Engineer: A proline on a target helix lies against several strands of our 75-residue minibinder. The target is a glycosyltransferase from the Parcubacteria group, possibly just one domain.

Target sequence: MENKYSLSLVIPAFNEEELLAGIIRESAVELSKVSDDFEIILVNDGSTDRTGQIAQKLAEEFKFLKIVNLEKNRGVGEATIAGLLAAQKEIIFNNTVDAFFNIKELPRFLPYFASYDIVSGYRTNLKSNSIYGKILTIGNFRLIKFLFPRPKLRAYQTVQFIKNEVIKKIKIEAETTFIAPEILIKADHFGYKIKELGTEYQKRKAGEGKCGKPKFVIRSFYDILRCWFKWKILDKWE

Starting binder: SDIKILIVKLIDENGNISYAKIPVRKGVKAVDIFRYKEKDGTKYGVSILDKDDKVFVYSYRKKDGKLVLLSKEVN

Backbone model:
């Protein structure tokens, strides 16, 4: 029996000249173990270092690698959306250049697509010692649950494996970190099935705290309320 | 509880067939089979989704015409 699913891996990158080649090669090795048909979509988010040059050379070397260049840095959320929209394979997922998702776990996730349309990987090993970061995380989670009682999920800010048909069905409207919750909320609204699965996220290179800068927090809050009003109050679901 | 044996047909690059026999307590909703070649030979991954929505991942290598179980993981 051949491998069942074609896969798109989206990797947003901003100024990652040192790590880019490694993550592309390592990801390709692991993808080749579970899929006969895969692509990696590298979204160059307006890098100012040699990231773009390295990406171009890698794309000349590897047919599975596709490059999306953004004219300026738009942030990881918008870069990820650009990659999701460019994805052409049956199941789409994303990772970072420092590989917060352990791609060796793919065999744990893929069988669920026999019964589900999204597999949402919530983090089981998150420890935040910052009181500010804990308050923001809890507050954001509770706000989303209050505004969107369905779906009832353990987490909304997750690593998501998504059937391409779901991405083509919905119109991503959030501009901040609310994009990941938006996908889950809209998928549930349109009748798609979501499986939650616990996974350990790998350590980020920087190891910085999870506190959002006040400007981003305010923008995210506005983004959540704007989407909530349009979808729930005006009943305009796209 | 009833235990059933799932028999999985694994084919190497030369067309030779090996059978993995995997006990499954809760029935099977899906089976994914992954085959890939490494420097030390052909390896297989078998992912089984049972009716309780649990996934079991079995890894094998073929050595001297016989399957060798490398690992078993459970969600």
């Amino acid at each position: 029996m051949e491998n069942k699913y074609s896969l798109s891996l989206v990797i947003p990158a901003f100024n990652e000249e040192e790590l880019l080649a490694g993550i592309i090669r390592e990801s390709a090795v692991e993808l080749s173990k579970v899929s006969d048909d895969f692509e990696i979509i590298l979204v160059n988010d307006g890098s100012t270092d040699r990231t773009g040059q390295i990406a171009q050379k890698l794309a000349e070397e590897f047919k599975f690698l596709k490059i999306v260049n953004l004219e300026k840095n738009r942030g990881v959320g918008e870069a990820t959306i650009a990659g999701l929209l460019a994805a052409q394979k049956e199941i789409i997922f994303n990772n970072t250049v420092d590989a917060f998702f352990n791609i060796k776990e793919l065999p744990r996730f893929l069988p669920y697509f026999a019964s589900y349309d999204i597999v949402s990987g919530y983090r089981t090993n998150l420890k935040s010692n910052s009181i500010y970061g804990k308050i923001l995380t809890i507050g954001n989670f509770r706000l989303i649950k209050f505004l969107f009682p369905r779906p009832k999920l353990r987490a909304y800010q997750t690593v998501q494996f998504i059937k391409n048909e779901v991405i083509k069905k919905i119109k991503i409207e959030a501009e901040t970190t609310f994009i990941a919750p938006e996908i889950l909320i809209k998928a549930d609204h349109f009748g798609y099935k979501i499986k939650e699965l616990g996974t350990e996220y790998q350590k980020r290179k920087a190891g910085e705290g999870k506190c959002g800068k006040p400007k981003f927090v305010i923008r995210s809050f506005y983004d959540i309320l704007r989407c909530w009003f349009k979808w729930k109050i005006l009943d305009k679901w796209e | 509880s009833d235990i059933k044996i799932l028999i999985v047909k694994l084919i190497d690059e030369n067309g030779n067939i090996s059978y993995a026999k995997i006990p499954v307590r809760k029935g099977v909703k899906a089976v994914d089979i992954f085959r890939y070649k490494e420097k030390d030979g052909t390896k297989y991954g078998v992912s089984i989704l049972d009716k309780d929505d649990k996934v079991f991942v079995y890894s094998y290598r073929k050595k001297d015409g016989k399957l060798v179980l490398l690992s078993k993981e459970v969600n």

Analyst: Every structure and outcome here is a computational prediction, with no assay behind it. Each variant is compared with the parent sequence, the best binder so far.

Engineer: Binder Phe34 rests against target Val34, Pro107 and Leu110. How does Phe34 to Arg affect the bound state?

Analyst: It is predicted to be greatly destabilised, with no reliable pose. This hydrophobic patch probably cannot accommodate a charge.

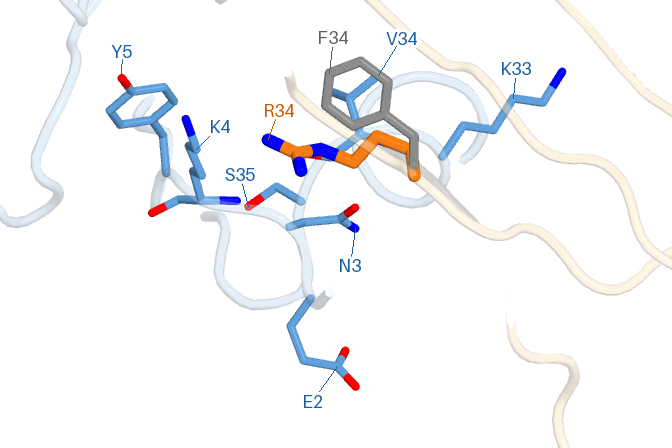
Phe34 to Arg overlaid on the parent pose, with the old side chain gray, the new one orange and target residues, including Lys33 and Val34, blue. Each close-up shows one of several predicted models, with close polar atoms joined by dashes; the text goes by what most predictions agree on, which may be fewer bonds.

Engineer: Binder Glu38 forms a salt bridge with target Lys33, while Asn75 hydrogen-bonds to target Arg108 and Tyr112. With Glu38 to Tyr and Asn75 to Asp, is binding tightened or loosened?

Analyst: Much loosened, by the look of the prediction, which finds no settled placement. Either edit could disrupt polar contacts.

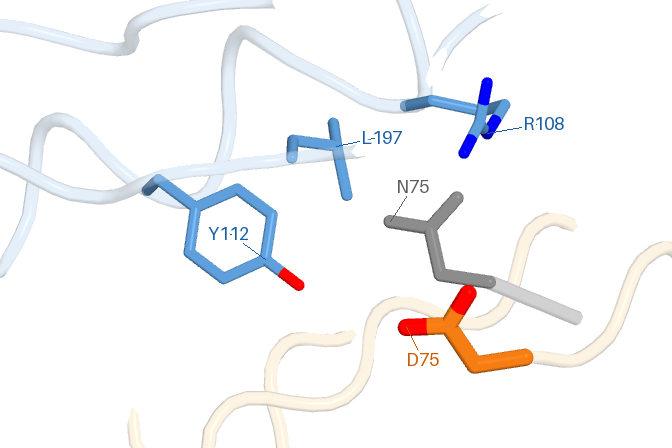
Asn75 to Asp overlaid on the parent pose, near target Arg108, Tyr112 and Leu197.

Engineer: Do Phe34 to Tyr, on the hydrophobic patch, and Gly45 to Lys, at a position without steady contact, push affinity up or down?

Analyst: Far down, as modelled, and the pose becomes uncertain. Burying a hydroxyl may be costly, or the lysine may crowd its neighbours.

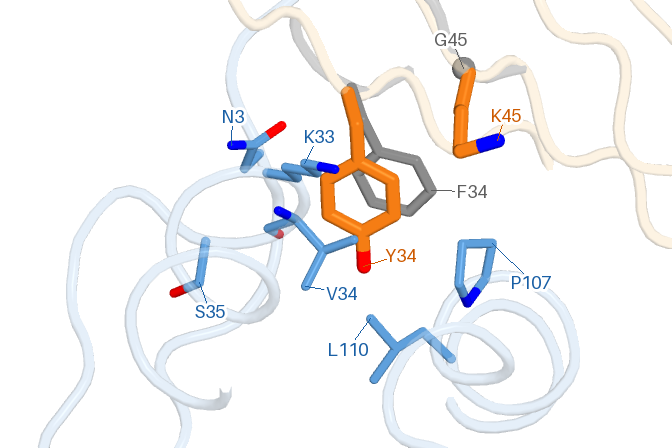
Phe34 to Tyr and Gly45 to Lys overlaid on the parent pose, near target Val34, Pro107 and Leu110.

Engineer: Binder Ser47 hydrogen-bonds to the target's Pro107 backbone and touches that central proline, Pro111. What is the impact of Ser47 to Phe with Phe34 to Asn?

Analyst: The computed complex is strongly destabilised and lacks a clear arrangement. Asparagine probably sacrifices hydrophobic packing, while phenylalanine replaces a small hydrogen-bond donor with bulk. Their effects cannot be separated.

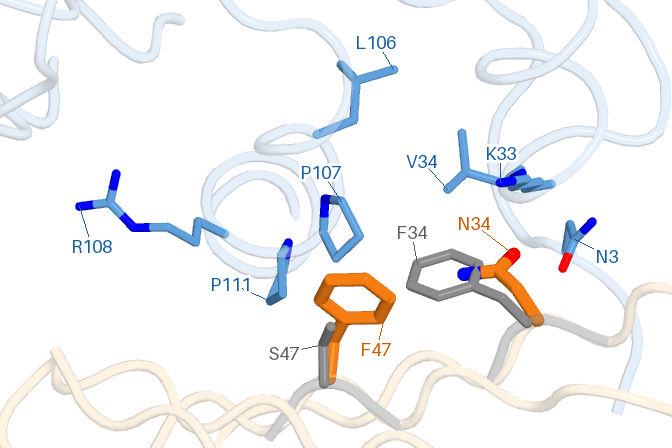
Phe34 to Asn and Ser47 to Phe overlaid on the parent pose, near target Val34, Pro107 and Pro111.

Engineer: Binder Lys29 only grazes target Ser115. Does Lys29 to Ile tighten or loosen binding?

Analyst: Predicted binding loosens sharply, leaving no dependable pose. That faint contact does not explain so large a loss.

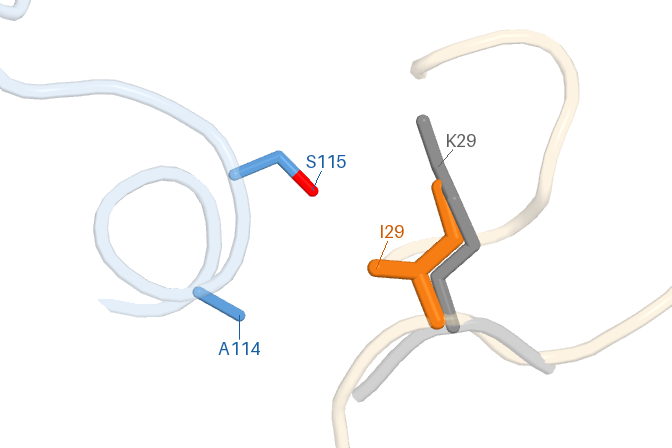
Lys29 to Ile overlaid on the parent pose, near target Ala114 and Ser115.

Engineer: Binder Asp32 pairs with the target's Lys4 and touches its Pro111. Which way does affinity move with Asp32 to Glu plus Glu38 to Met, at the other lysine pairing on that strand?

Analyst: Steeply down, the prediction suggests, with no convincing placement. Glutamate keeps the charge but may be too long, and methionine cannot form a salt bridge.

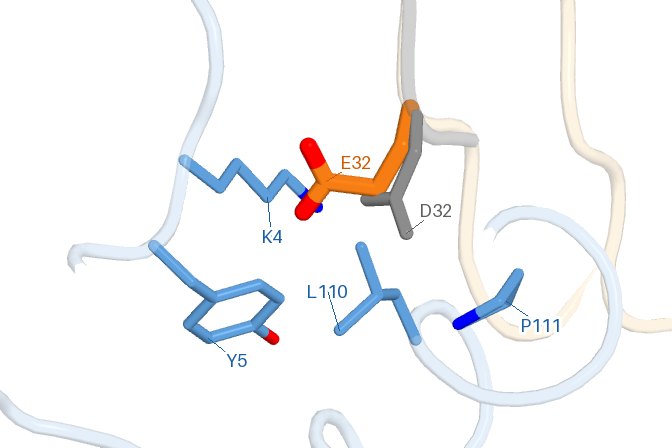
Asp32 to Glu overlaid on the parent pose, near target Lys4, Tyr5, Leu110 and Pro111.

Engineer: At those same two salt bridges, how would you characterise Asp32 to Tyr with Glu38 to Asp?

Analyst: The modelled bound state is stabilised, and this becomes the parent sequence. Tyr32 lies against target Asn3, Lys4, Tyr5, Leu110 and Pro111, and hydrogen-bonds to the backbones of target Tyr5 and Val34. Asp38 has no steady contact, and binder Phe34 trades target Leu110 for Lys33. The added packing plausibly outweighs both lost bridges, though neither edit is tested alone.

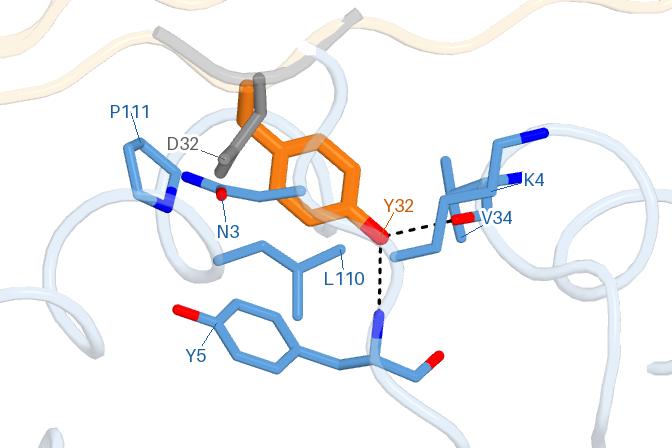
Asp32 to Tyr among target Asn3, Lys4, Tyr5, Val34, Leu110 and Pro111.

Engineer: Binder Asp53 hydrogen-bonds to the target's Tyr112 and Tyr116 and pairs with its Lys195. Is binding tighter or looser with Asp53 to Tyr, plus Ser47 to Ile and Asn75 to Ser, at the hydrogen bonds to target Pro107 and Arg108?

Analyst: Far looser in the prediction, with no trustworthy pose. Three polar anchors change together, so any could be responsible.

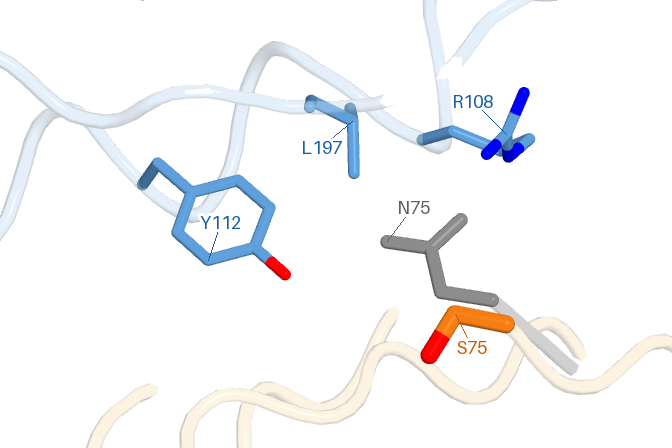
Asn75 to Ser overlaid on the parent pose, near target Arg108, Tyr112 and Leu197.

Engineer: Binder Phe34 now touches target Lys33, Val34 and Pro107. Does Phe34 to Val push affinity up or down?

Analyst: Down, as computed. The new valine reaches only target Val34, suggesting that this position needs size as well as hydrophobicity.

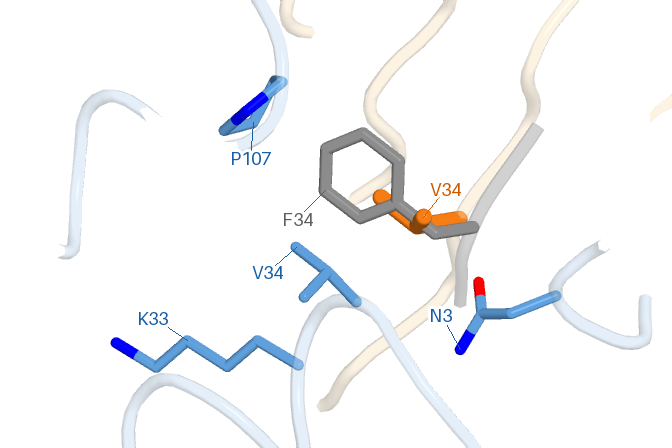
Phe34 to Val beside target Lys33, Val34 and Pro107.

Engineer: What does Asp53 to Val alone do to the bound state, given the aspartate's links to target Tyr112, Tyr116 and Lys195?

Analyst: It is predicted to be heavily destabilised, with its geometry unresolved. The carboxylate probably matters, since valine can neither pair with the lysine nor accept a side-chain hydrogen bond.

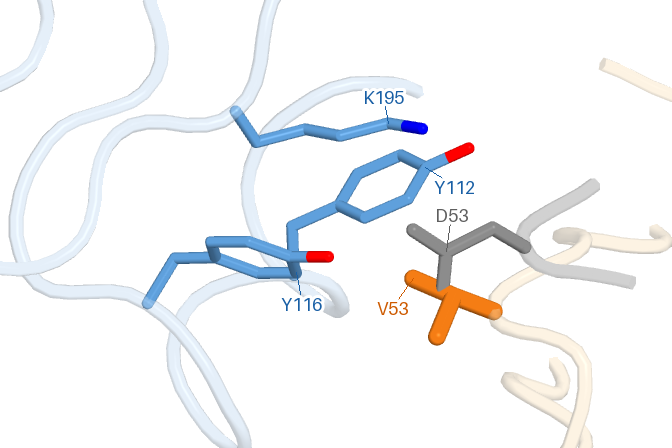
Asp53 to Val beside target Tyr112, Tyr116 and Lys195.

Engineer: Binder Tyr32 combines broad packing with hydrogen bonds to the target backbone. With Tyr32 to Leu, is binding tightened or loosened?

Analyst: Tightened, by the look of the model, so the parent sequence takes Leu32. It nestles against target Tyr5, Leu110 and Pro111, while binder Phe34 leaves target Lys33 and regains Leu110. Hydrophobic fit seems to matter more here than those hydrogen bonds.

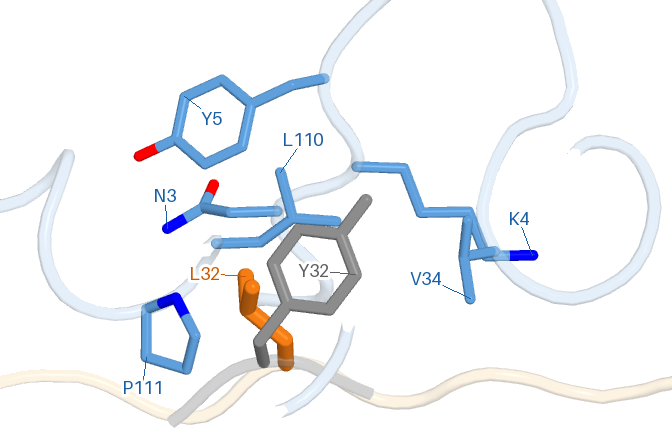
Tyr32 to Leu beside target Tyr5, Leu110 and Pro111.

Engineer: Binder Ile11 has no steady target contact. Does Ile11 to Thr raise or lower affinity?

Analyst: Neither, it seems from the prediction, so the parent sequence stays. Threonine makes no lasting contact either, which probably explains it.

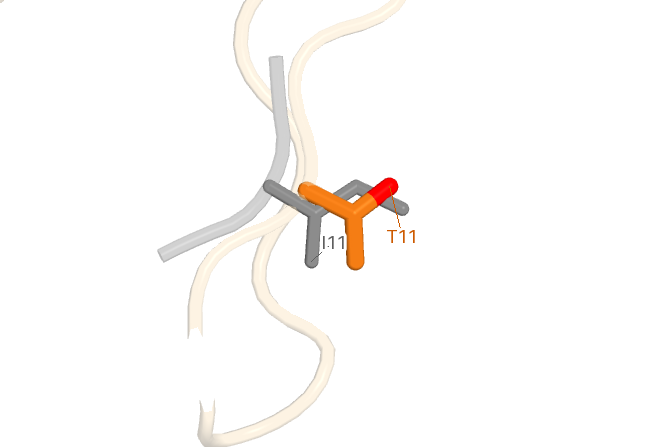
Ile11 to Thr, with no target residue close enough to draw.

Engineer: Binder Leu32 sits on the hydrophobic patch, Asp53 pairs with target Lys195, and Lys54 brushes target Tyr112. How do Leu32 to Tyr, Asp53 to Ile and Lys54 to Ile affect the complex?

Analyst: It is severely destabilised in the model, with no definite pose. Losing Asp53 is the likeliest cause, given the valine result there, though the other edits may contribute.

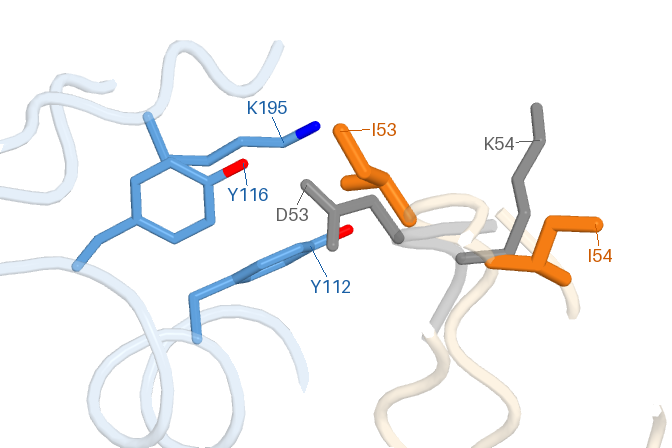
Asp53 to Ile and Lys54 to Ile overlaid on the parent pose, near target Tyr112, Tyr116 and Lys195.

Engineer: Binder Val55 presses against target Arg108, Pro111 and Tyr112. Does Val55 to Thr tighten or loosen binding?

Analyst: It is expected to loosen greatly, and no credible placement emerges. Threonine has nearly valine's shape, so burying its hydroxyl is the probable cost.

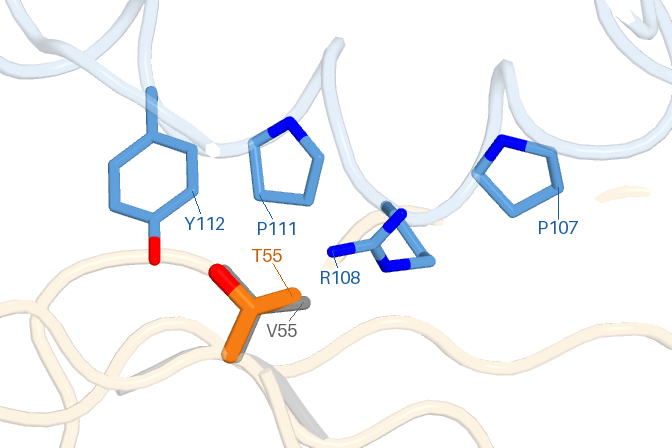
Val55 to Thr overlaid on the parent pose, near target Arg108, Pro111 and Tyr112.

Engineer: Binder Asp2 lies in a loop without steady target contact. Does Asp2 to Ser push affinity up or down?

Analyst: Predicted affinity stays about level, and the edit is not kept. Serine also finds no partner, so this charge appears dispensable.

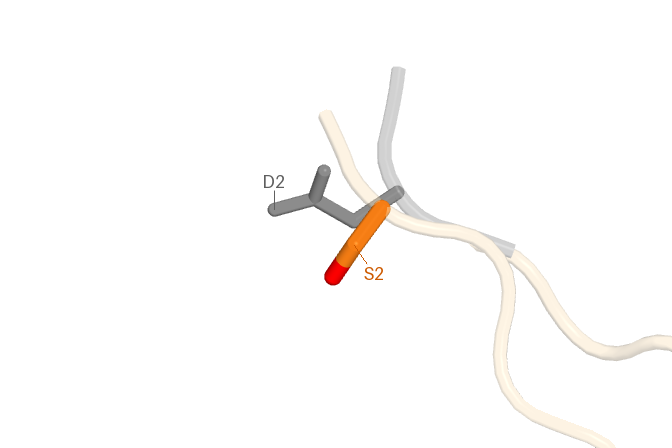
Asp2 to Ser, with no target residue close enough to draw.

Engineer: Neither Ile7 nor Ile11, on the binder's first strand, steadily touches the target. What is the impact of Ile7 to Thr with Ile11 to Thr?

Analyst: The computed bound state is essentially unaltered, and the parent sequence stands. Both threonines stay off the interface, presumably why they are tolerated.

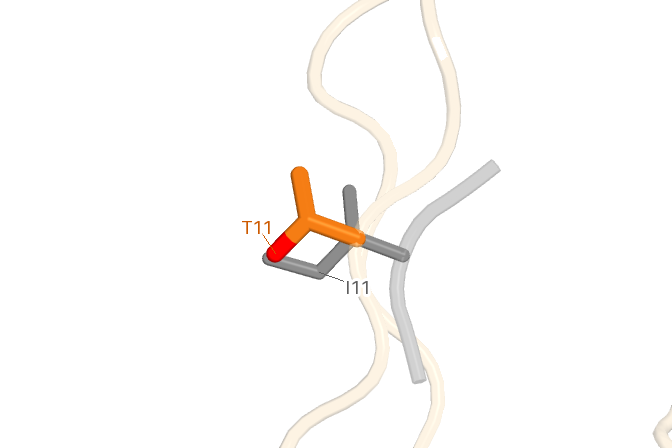
Ile11 to Thr in the paired variant, with no target residue within drawing range.

Engineer: Binder Lys43 also lacks steady contact. With Lys43 to Tyr alongside Ile7 to Thr and Ile11 to Thr, is binding tightened or loosened?

Analyst: Tightened, according to the prediction, and all three are kept. Tyr43 makes no steady contact, and Thr11 just skims target Glu2. However, binder Ile33 and Arg35 gain backbone hydrogen bonds to target Asn3, and Asp53 settles against target Tyr112. Binder Asn75 loses its hold on target Leu197 and the Arg108 backbone. Since the threonines alone change little, Tyr43 appears to make the difference, perhaps by adjusting the sheet, though its own contacts offer no explanation.

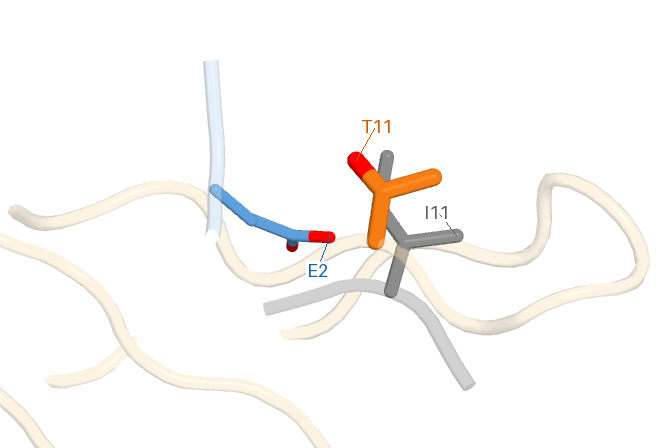
Ile11 to Thr near target Glu2.

Engineer: Which design comes out best overall?

Analyst: That one, predicted to bind far better than the start. Its net edits are Ile7 to Thr, Ile11 to Thr, Asp32 to Leu, Glu38 to Asp and Lys43 to Tyr.

Final binder: SDIKILTVKLTDENGNISYAKIPVRKGVKAVLIFRYKDKDGTYYGVSILDKDDKVFVYSYRKKDGKLVLLSKEVN

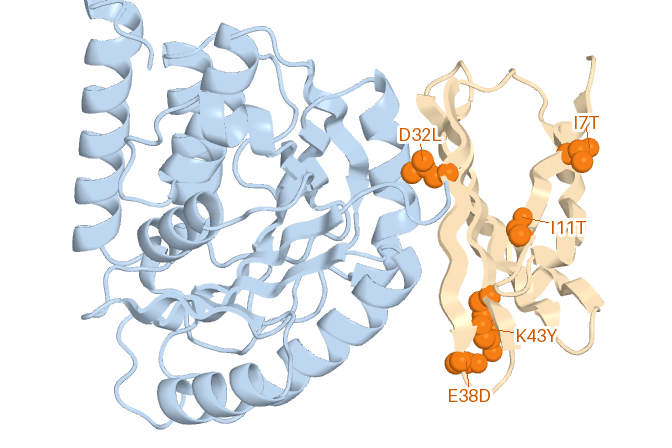
The final complex, with the target pale blue, the binder pale orange and side chains that differ from the start as orange spheres.

Engineer: What does this target want from a binder?

Analyst: The predictions favor hydrophobic cover around target Pro107, Leu110 and Pro111: leucine at binder position 32, phenylalanine at 34 and valine at 55, supported by Leu49 and Val57, which are never varied.

Around that core, they favor binder Asp53 facing target Tyr116 and Lys195, and backbone hydrogen bonds from binder Ile33 and Arg35 to target Asn3. Binder Ser47 and Asn75 add hydrogen bonds that look worth keeping, though neither is edited alone. The salt bridges to target Lys4 and Lys33 seem expendable when packing improves.

They argue against shrinking binder Phe34, putting polar groups at 34 or 55, or making Asp53 hydrophobic. Positions with little contact also deserve care, since isoleucine in place of binder Lys29 is predicted to cost heavily, while Tyr43 appears to help.